# Side-chain replacements in a minibinder against a killer toxin-like β/γ-crystallin domain

The target was a Streptomyces killer toxin-like β/γ-crystallin domain-containing protein from an unclassified Amycolatopsis, possibly a single domain of it: MSIVIPVGVAEATDIVPCAGRDDFLNITVHPINDSSYEQCFANAGVHSVYNKWGNGGAMWLDKFWTGNNRVQWYGDGRWQPENPVDKWVLFSFPGHPGGVRIEQIRIL

The starting design was an 88-residue helical minibinder: NNMTEEEMKEEVKRARELIKEALEVMRKIKETEDPEERKKYLDELERLLEEAKEILKRLEAAGYDVPNLSDMYAKLLMGRFLIQKYRQ

A model of the two together, with the target as the first chain:
């Protein structure tokens, strides 16, 4: 069984349960004025970051664990960081206690 | 809604049961080729996901700590995207 779920809309995402796996990309995100939660991704590509109910709205990235992936995020009009974050890194934002804006995340 | 801790634990158990059932229905949707039978499963999946979502919303409003909550959200999203795929 593939862990990739085909989607019928543009900017599809391949979210998977984190399931205690440390080799997945694991992002910690929250909508405005709401609790943080984890989302995991296993496949290369560009993944849209939806809220936990699948609705639109602004999302904020608190931190991420890259696992077995090289990673960039899209927010504030650009892909960041210019040099992707390497595998097996916990990347955080100590200067941004509320996190940073995120719309998409990329596994290279 | 003011729930006791025992009521909140029962709500968590119920949500987990609904999501487990939803995953089984998702499997059936992927296996079914008959459009009428698949429509029945899609309708059932939507009902299961909506009920589980409402339970999780009540638990969030109560501030109750739900183990593995993020994976429950992920499974709800997987089901929602599957419905979107087959109902377009």
């Amino acid at each position: 069984m593939s862990i990739v779920i085909p989607v019928g809309v543009a900017e599809a995402t391949d979210i998977v349960p984190c399931a205690g796996r440390d080799d997945f990309l694991n992002i910690t995100v929250h909508p405005i004025n709401d609790s943080s939660y984890e989302q995991c991704f296993a496949n290369a590509g560009v993944h849209s970051v939806y809220n936990k109910w699948g609705n639109g709205g602004a999302m904020w990235l608190d931190k991420f664990w890259t696992g077995n992936n090289r990673v960039q995020w899209y927010g504030d009009g650009r892909w960041q960081p210019e040099n992707p974050v390497d595998k097996w890194v916990l990347f955080s934002f100590p200067g941004h206690p509320g996190g940073v804006r995120i719309e998409q995340i990329r596994i290279l | 809604n003011n729930m006791t801790e025992e009521e909140m634990k029962e709500e968590v158990k119920r949500a987990r049961e609904l999501i487990k059932e939803a995953l089984e229905v998702m499997r059936k949707i992927k296996e079914t080729e008959d459009p009428e039978e698949r429509k029945k499963y899609l309708d059932e999946l939507e009902r299961l996901l909506e009920e589980a979502k409402e339970i999780l919303k009540r638990l969030e409003a109560a501030g109750y700590d739900v183990p593995n909550l993020s994976d429950m959200y992920a499974k709800l999203l997987m089901g929602r995207f599957l419905i979107q795929k087959y109902r377009q």

The target site comprised strand residues Tyr37 and Glu38 and the loop segments Ile15–Ala19, Asp34–Ser35 and Tyr50–Gly54. The binder met it with its second and third helices. Each variant was compared with the template, the best design up to that point. All structures and outcomes described here were computed at the binding interface, and none was measured.

## 1. Positions 73, 80 and 85

Glycine in place of Tyr73, glutamate in place of Arg80 and arginine in place of Lys85 were predicted to weaken binding greatly. In the template, Tyr73 lay against target Tyr37, Lys52 and Trp53, Arg80 hydrogen-bonded to the Trp53 backbone, and Lys85 grazed target Pro6. No reliable complex emerged, plausibly because glycine offers no side chain and glutamate cannot donate arginine's hydrogen bonds.

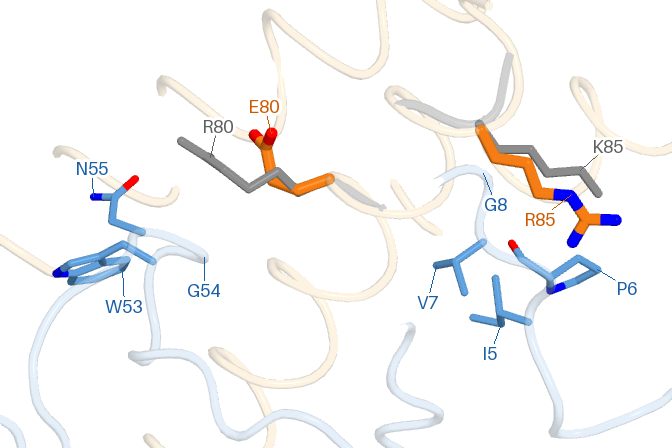
Glu80 and Arg85 overlaid on the template pose near target Pro6 and Trp53, with old side chains gray, new ones orange and target residues blue. Throughout, dashed lines are the polar contacts of just the one model drawn; the text counts only contacts that most of the models share.

## 2. Positions 73, 75 and 84

The variant with proline in place of Tyr73, tyrosine in place of Lys75 and glutamate in place of Gln84 ranked worse. Its pose was uncertain. Lys75 had rested on target Pro17, while Gln84 had no steady contact. Proline, which removes the aromatic ring and disrupts helical hydrogen bonding, was the likeliest cause.

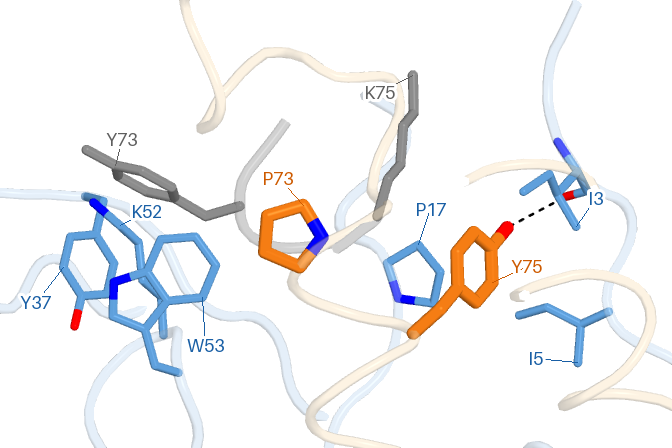
Pro73 and Tyr75 with target Pro17, Tyr37, Lys52 and Trp53.

## 3. Positions 56 and 71

With proline in place of Leu56 and isoleucine in place of Asp71, the modelled interface deteriorated sharply. Leu56 had covered part of target Trp53, and Asp71 had touched target Pro17 and hydrogen-bonded to the backbone of Cys18 and Ala19. Isoleucine's side chain cannot accept such bonds, and proline may have distorted the second helix. The binder could not be placed reliably.

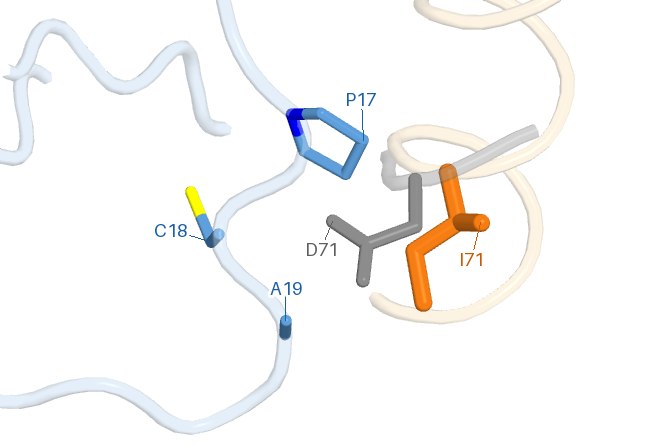
Ile71 overlaid on the template pose beside target Pro17, Cys18 and Ala19.

## 4. Positions 70, 73 and 77

Asparagine in place of Ser70, leucine in place of Tyr73 and glutamine in place of Leu77 ranked far worse. Ser70 had bonded to the backbone of target Glu38, and Leu77 had nestled against target Ile15, Lys52 and Trp53. The pose was unresolved, but losing a ring while introducing a polar amide could have spoiled the nonpolar packing.

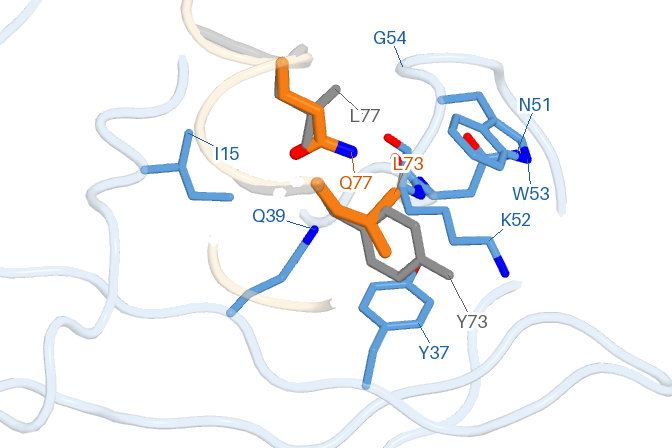
Gln77 and Leu73 overlaid on the template pose near target Ile15, Tyr37 and Trp53.

## 5. Positions 43, 70, 73 and 81

This variant carried glutamate in place of Asp43, glutamine in place of both Ser70 and Phe81, and leucine in place of Tyr73. The modelled interaction became weaker, and the binder shifted. Gln81 kept phenylalanine's contacts with target Thr13 and Tyr50 and added hydrogen bonds to the Asp14 and Ile15 backbone, while Ala74 reached target Pro17. However, Leu73 lost target Tyr37, Gln70 traded target Glu38 for Cys18, and Asp71 lost its hold on target Pro17–Ala19. These losses apparently outweighed the gains. Position 43 stayed clear of the target.

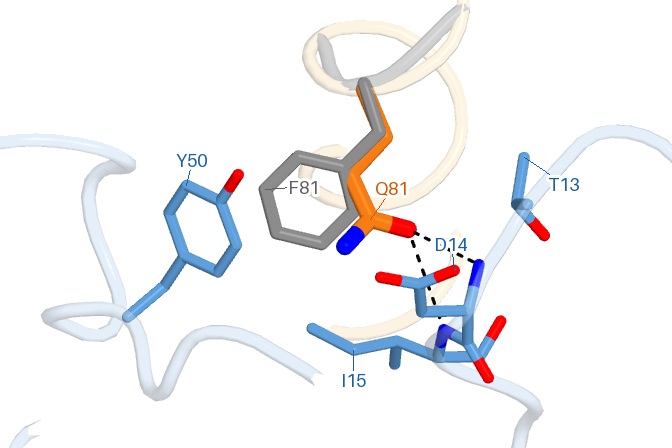
Gln81 with target Thr13, Asp14, Ile15 and Tyr50, the old binder overlaid on the new pose.

## 6. Positions 77 and 81

Phenylalanine in place of Leu77 and leucine in place of Phe81 were predicted to be strongly deleterious. No dependable pose remained. The exchange preserved composition but moved a ring from target Thr13 and Tyr50 toward Ile15, Lys52 and Trp53, suggesting that shape mattered beyond hydrophobicity.

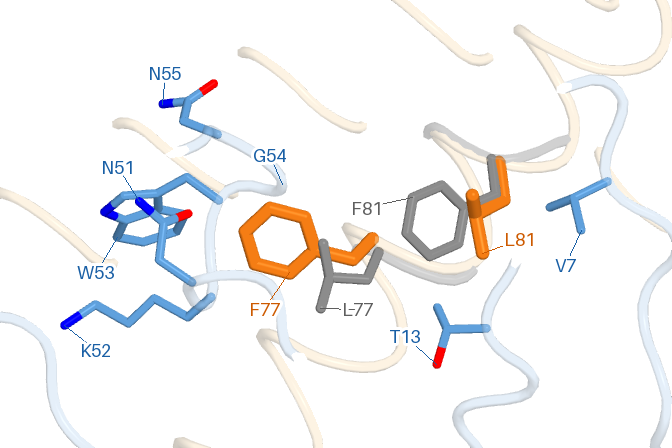
Phe77 and Leu81 overlaid on the template pose near target Thr13, Lys52 and Trp53.

## 7. Positions 70, 74, 77 and 80

Histidine in place of Ser70, arginine in place of Ala74, glutamine in place of Leu77 and tryptophan in place of Arg80 made the modelled interaction much weaker. Ala74 had only brushed target Ile15–Pro17, so arginine may have crowded that loop. Both backbone-bonding residues, Ser70 and Arg80, also changed, and the uncertain pose left the causes unseparated.

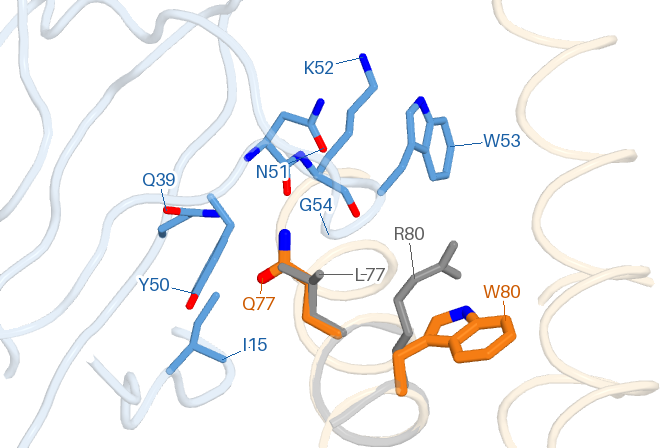
Gln77 and Trp80 overlaid on the template pose near target Ile15 and Tyr50–Gly54.

## 8. Positions 57, 60, 77 and 85

The combination of tyrosine in place of Lys57, proline in place of Glu60, threonine in place of Leu77 and tryptophan in place of Lys85 ranked far worse. Lys57 had flanked target Trp53, and Glu60 had formed a salt bridge with target Lys52, close to the like-charged Asp34. Proline removed that charge and may have bent the helix, though no trustworthy structure was available to show it.

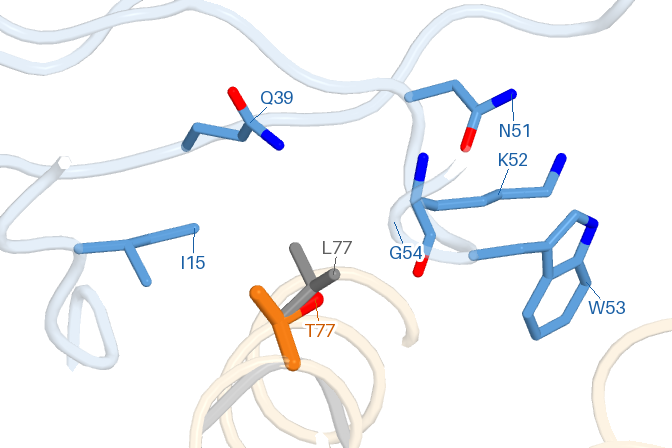
Thr77 overlaid on the template pose near target Ile15, Lys52 and Trp53.

## 9. Positions 53 and 77

Arginine in place of Lys53 and valine in place of Leu77 were predicted to weaken binding markedly. Both original residues had touched target Trp53. The replacements were conservative, yet the pose became unreliable. Valine branches beside the backbone and suits helices poorly, but the contacts offered no clear explanation.

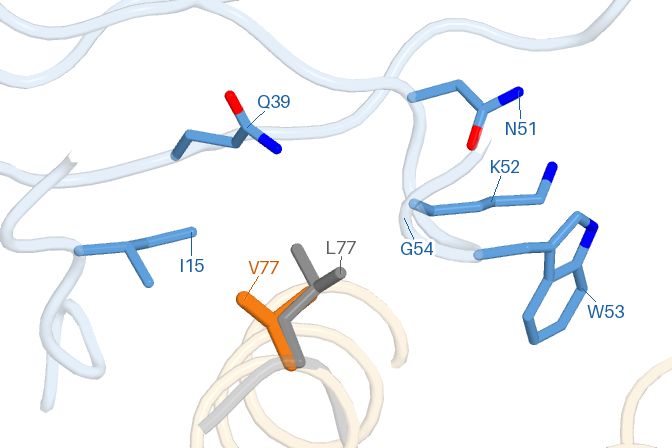
Val77 overlaid on the template pose near target Ile15, Lys52 and Trp53.

## 10. Positions 53, 60 and 77

With isoleucine in place of both Lys53 and Leu77, and threonine in place of Glu60, the modelled interface deteriorated severely. No convincing complex formed. Threonine could not preserve the salt bridge to target Lys52, and these β-branched residues may have strained both helices around target Trp53.

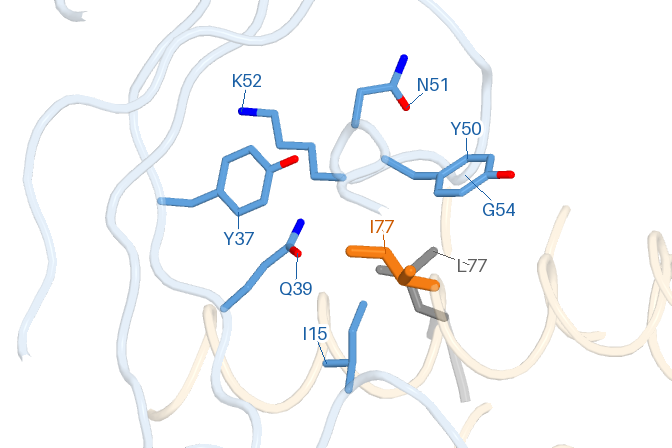
Ile77 with target Ile15, Tyr50 and Lys52.

## 11. Positions 56, 60, 73 and 80

Phenylalanine in place of Leu56, isoleucine in place of both Glu60 and Tyr73, and valine in place of Arg80 ranked far worse. The binder's position was indeterminate. Added hydrophobicity apparently could not substitute for the salt bridge to target Lys52, the bond to the target Trp53 backbone and the tyrosine ring.

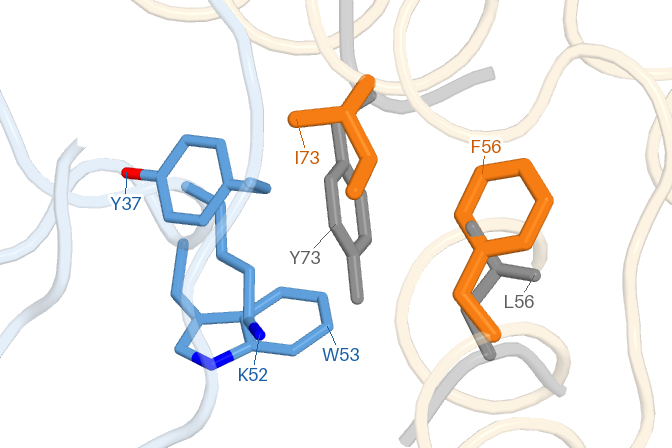
Ile73 and Phe56 with target Tyr37, Lys52 and Trp53.

## 12. Positions 73 and 85

Leucine in place of Tyr73 and glutamate in place of Lys85 were predicted to be highly deleterious. The pose was again uncertain. Because Lys85 had scarcely reached the target, suspicion fell mainly on position 73, where leucine probably could not span target Tyr37, Lys52 and Trp53. An effect of the charge reversal was not excluded.

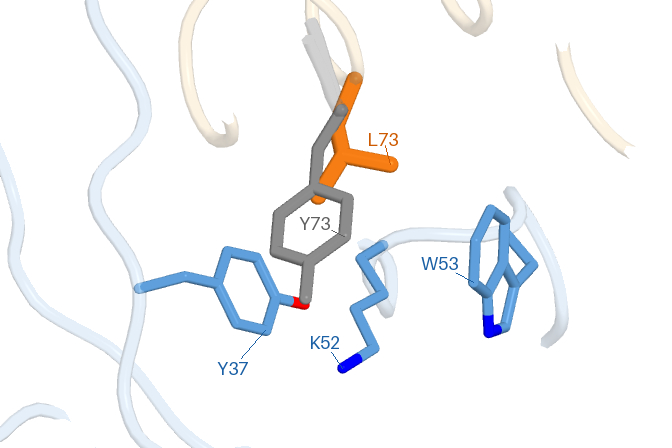
Leu73 with target Tyr37, Lys52 and Trp53.

## 13. Positions 60, 70 and 71

Valine in place of Glu60, glycine in place of Ser70 and tyrosine in place of Asp71 left the modelled interaction far weaker. Together they removed the polar side chains that had met target Lys52, Glu38 and the Cys18–Ala19 backbone, which may explain why no settled pose was found.

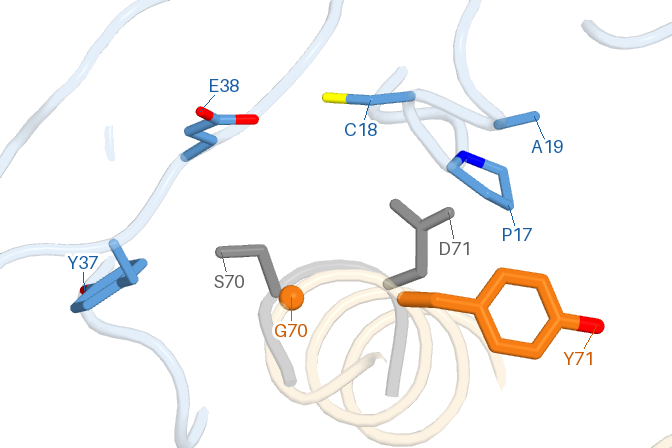
Tyr71 and Gly70 overlaid on the template pose near target Pro17–Ala19 and Glu38.

## 14. Positions 27 and 81

Glutamate in place of Arg27 and methionine in place of Phe81 were predicted to strengthen binding, and this variant became the template. Position 27 had no steady target contact. Met81 retained target Tyr50 but released Thr13. As the binder shifted, Leu77 moved from target Lys52 and Trp53 onto Tyr50, and Arg80 lost its backbone bond. Flexible methionine may have eased the fit, but the contacts alone did not explain the gain.

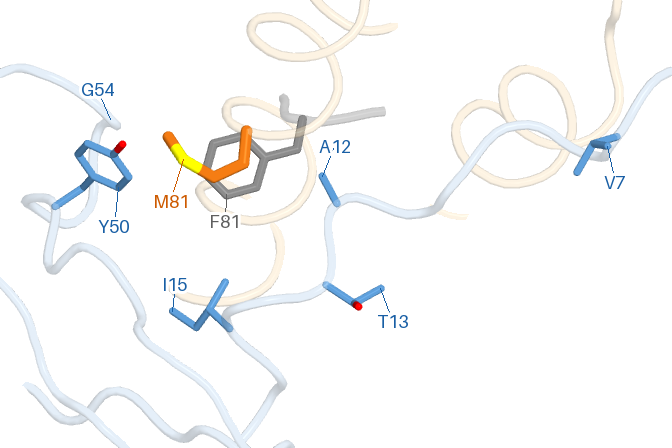
Met81 with target Thr13, Ile15 and Tyr50.

## 15. Positions 68, 69, 70 and 75

With glycine in place of Asn68, alanine in place of Leu69, asparagine in place of Ser70 and tyrosine in place of Lys75, the modelled interface improved, and all four were carried forward. Asn70 preserved the packing and backbone bond at target Glu38. Tyr75 stayed on target Pro17, plausibly a good partner for an aromatic ring. Positions 68 and 69 made no lasting target contact, and Glu60 again approached target Asp34. Asn70 and Tyr75 had appeared in variants 4 and 2, whose declines therefore probably reflected other replacements.

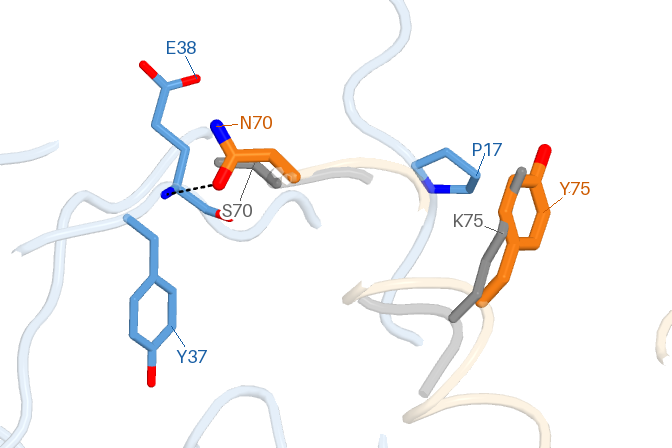
Asn70 and Tyr75 with target Pro17, Tyr37 and Glu38.

## 16. Positions 53, 76 and 77

Arginine in place of Lys53, aspartate in place of Leu76 and phenylalanine in place of Leu77 ranked far worse. In the shifted pose, Arg53 still met target Trp53, but Asp76 lost leucine's packing on that ring and only skimmed target Lys52. Phe77 added target Thr13 to its Ile15 and Tyr50 contacts, Met81 left Tyr50, and Arg80 bonded to the target Lys52 backbone. A charge replacing nonpolar packing, or excess bulk at position 77, could have been responsible.

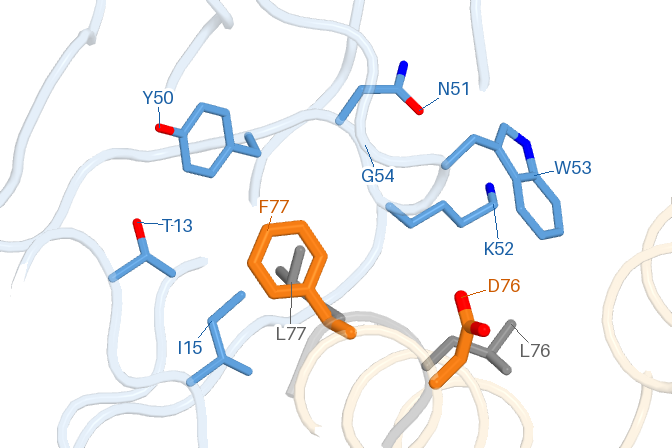
Phe77 and Asp76 with target Ile15, Tyr50, Lys52 and Trp53.

## 17. Positions 23, 63 and 77

Isoleucine in place of Leu23, asparagine in place of Gly63 and alanine in place of Leu77 were predicted to be beneficial, giving a new template. Only position 77 steadily touched the target. Alanine kept target Tyr50 and gave up Ile15, which Met78 took over. Arg80 gained hydrogen bonds to the backbone of target Asn51 and Lys52, while Met81 left Tyr50. The small, helix-favoring residue may have let its neighbors settle closer, although its effect was not isolated.

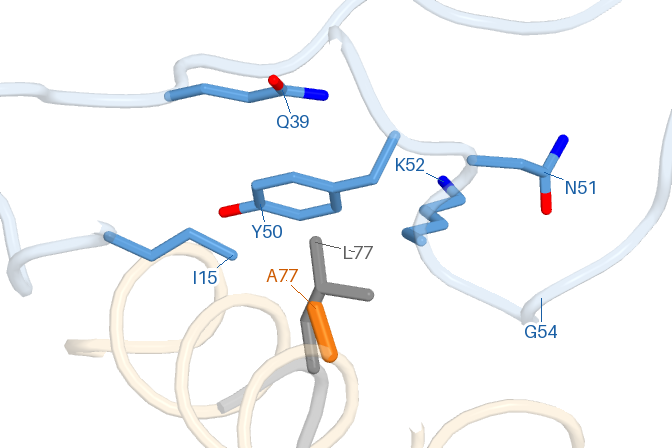
Ala77 with target Ile15, Tyr50, Asn51 and Lys52.

## 18. Positions 56, 71 and 76

Glycine in place of Leu56, threonine in place of Asp71 and arginine in place of Leu76 were predicted to weaken binding substantially, leaving no credible pose. Both leucines had lain on target Trp53, and threonine probably could not reproduce aspartate's bonds to the target Cys18–Ala19 backbone.

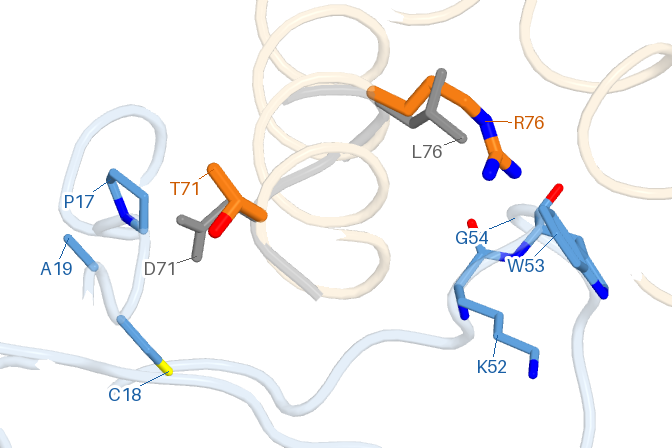
Thr71 and Arg76 overlaid on the template pose near target Cys18, Ala19 and Trp53.

## The final design and what the predictions favored

Variant 17, which included the replacements of variants 14 and 15, was the best overall. It ranked far better than the starting design, with a confidently predicted interface: NNMTEEEMKEEVKRARELIKEAIEVMEKIKETEDPEERKKYLDELERLLEEAKEILKRLEAANYDVPGANDMYAYLAMGRMLIQKYRQ

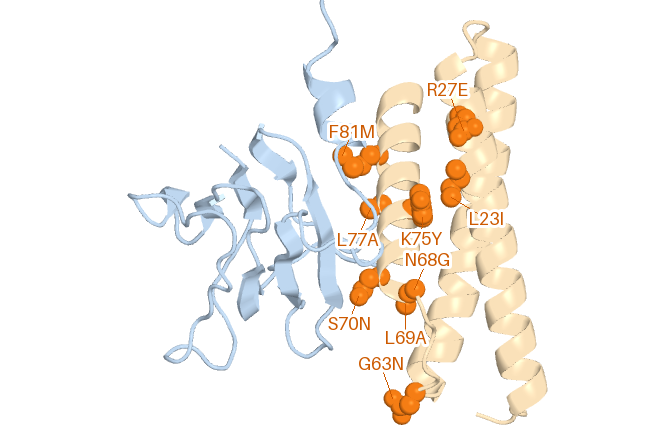
The final complex, with the target pale blue, the binder pale orange and side chains differing from the start as orange spheres.

The predictions favored surrounding target Trp53 with the binder's Leu56, Leu76, Tyr73 and the aliphatic stems of Lys53 and Lys57. Tyr73 also reached target Tyr37 and Lys52, and every variant lacking it ranked worse. Around this core they favored polar partners: Glu60 for target Lys52, asparagine or serine at position 70 for the Glu38 backbone, Asp71 for the Cys18–Ala19 backbone, and Arg80 for the Asn51–Lys52 backbone. Tyr75, Met78 and Met81 covered the target's Ile15–Pro17 loop, with Ala77 against target Tyr50.

Since replacements always came in groups, single-position preferences remained inferences. With that caveat, the predictions argued against proline in the contacting helices, stripping or charging the leucines beside target Trp53, removing the carboxylates at positions 60 and 71, and placing aromatic, polar or β-branched residues at position 77.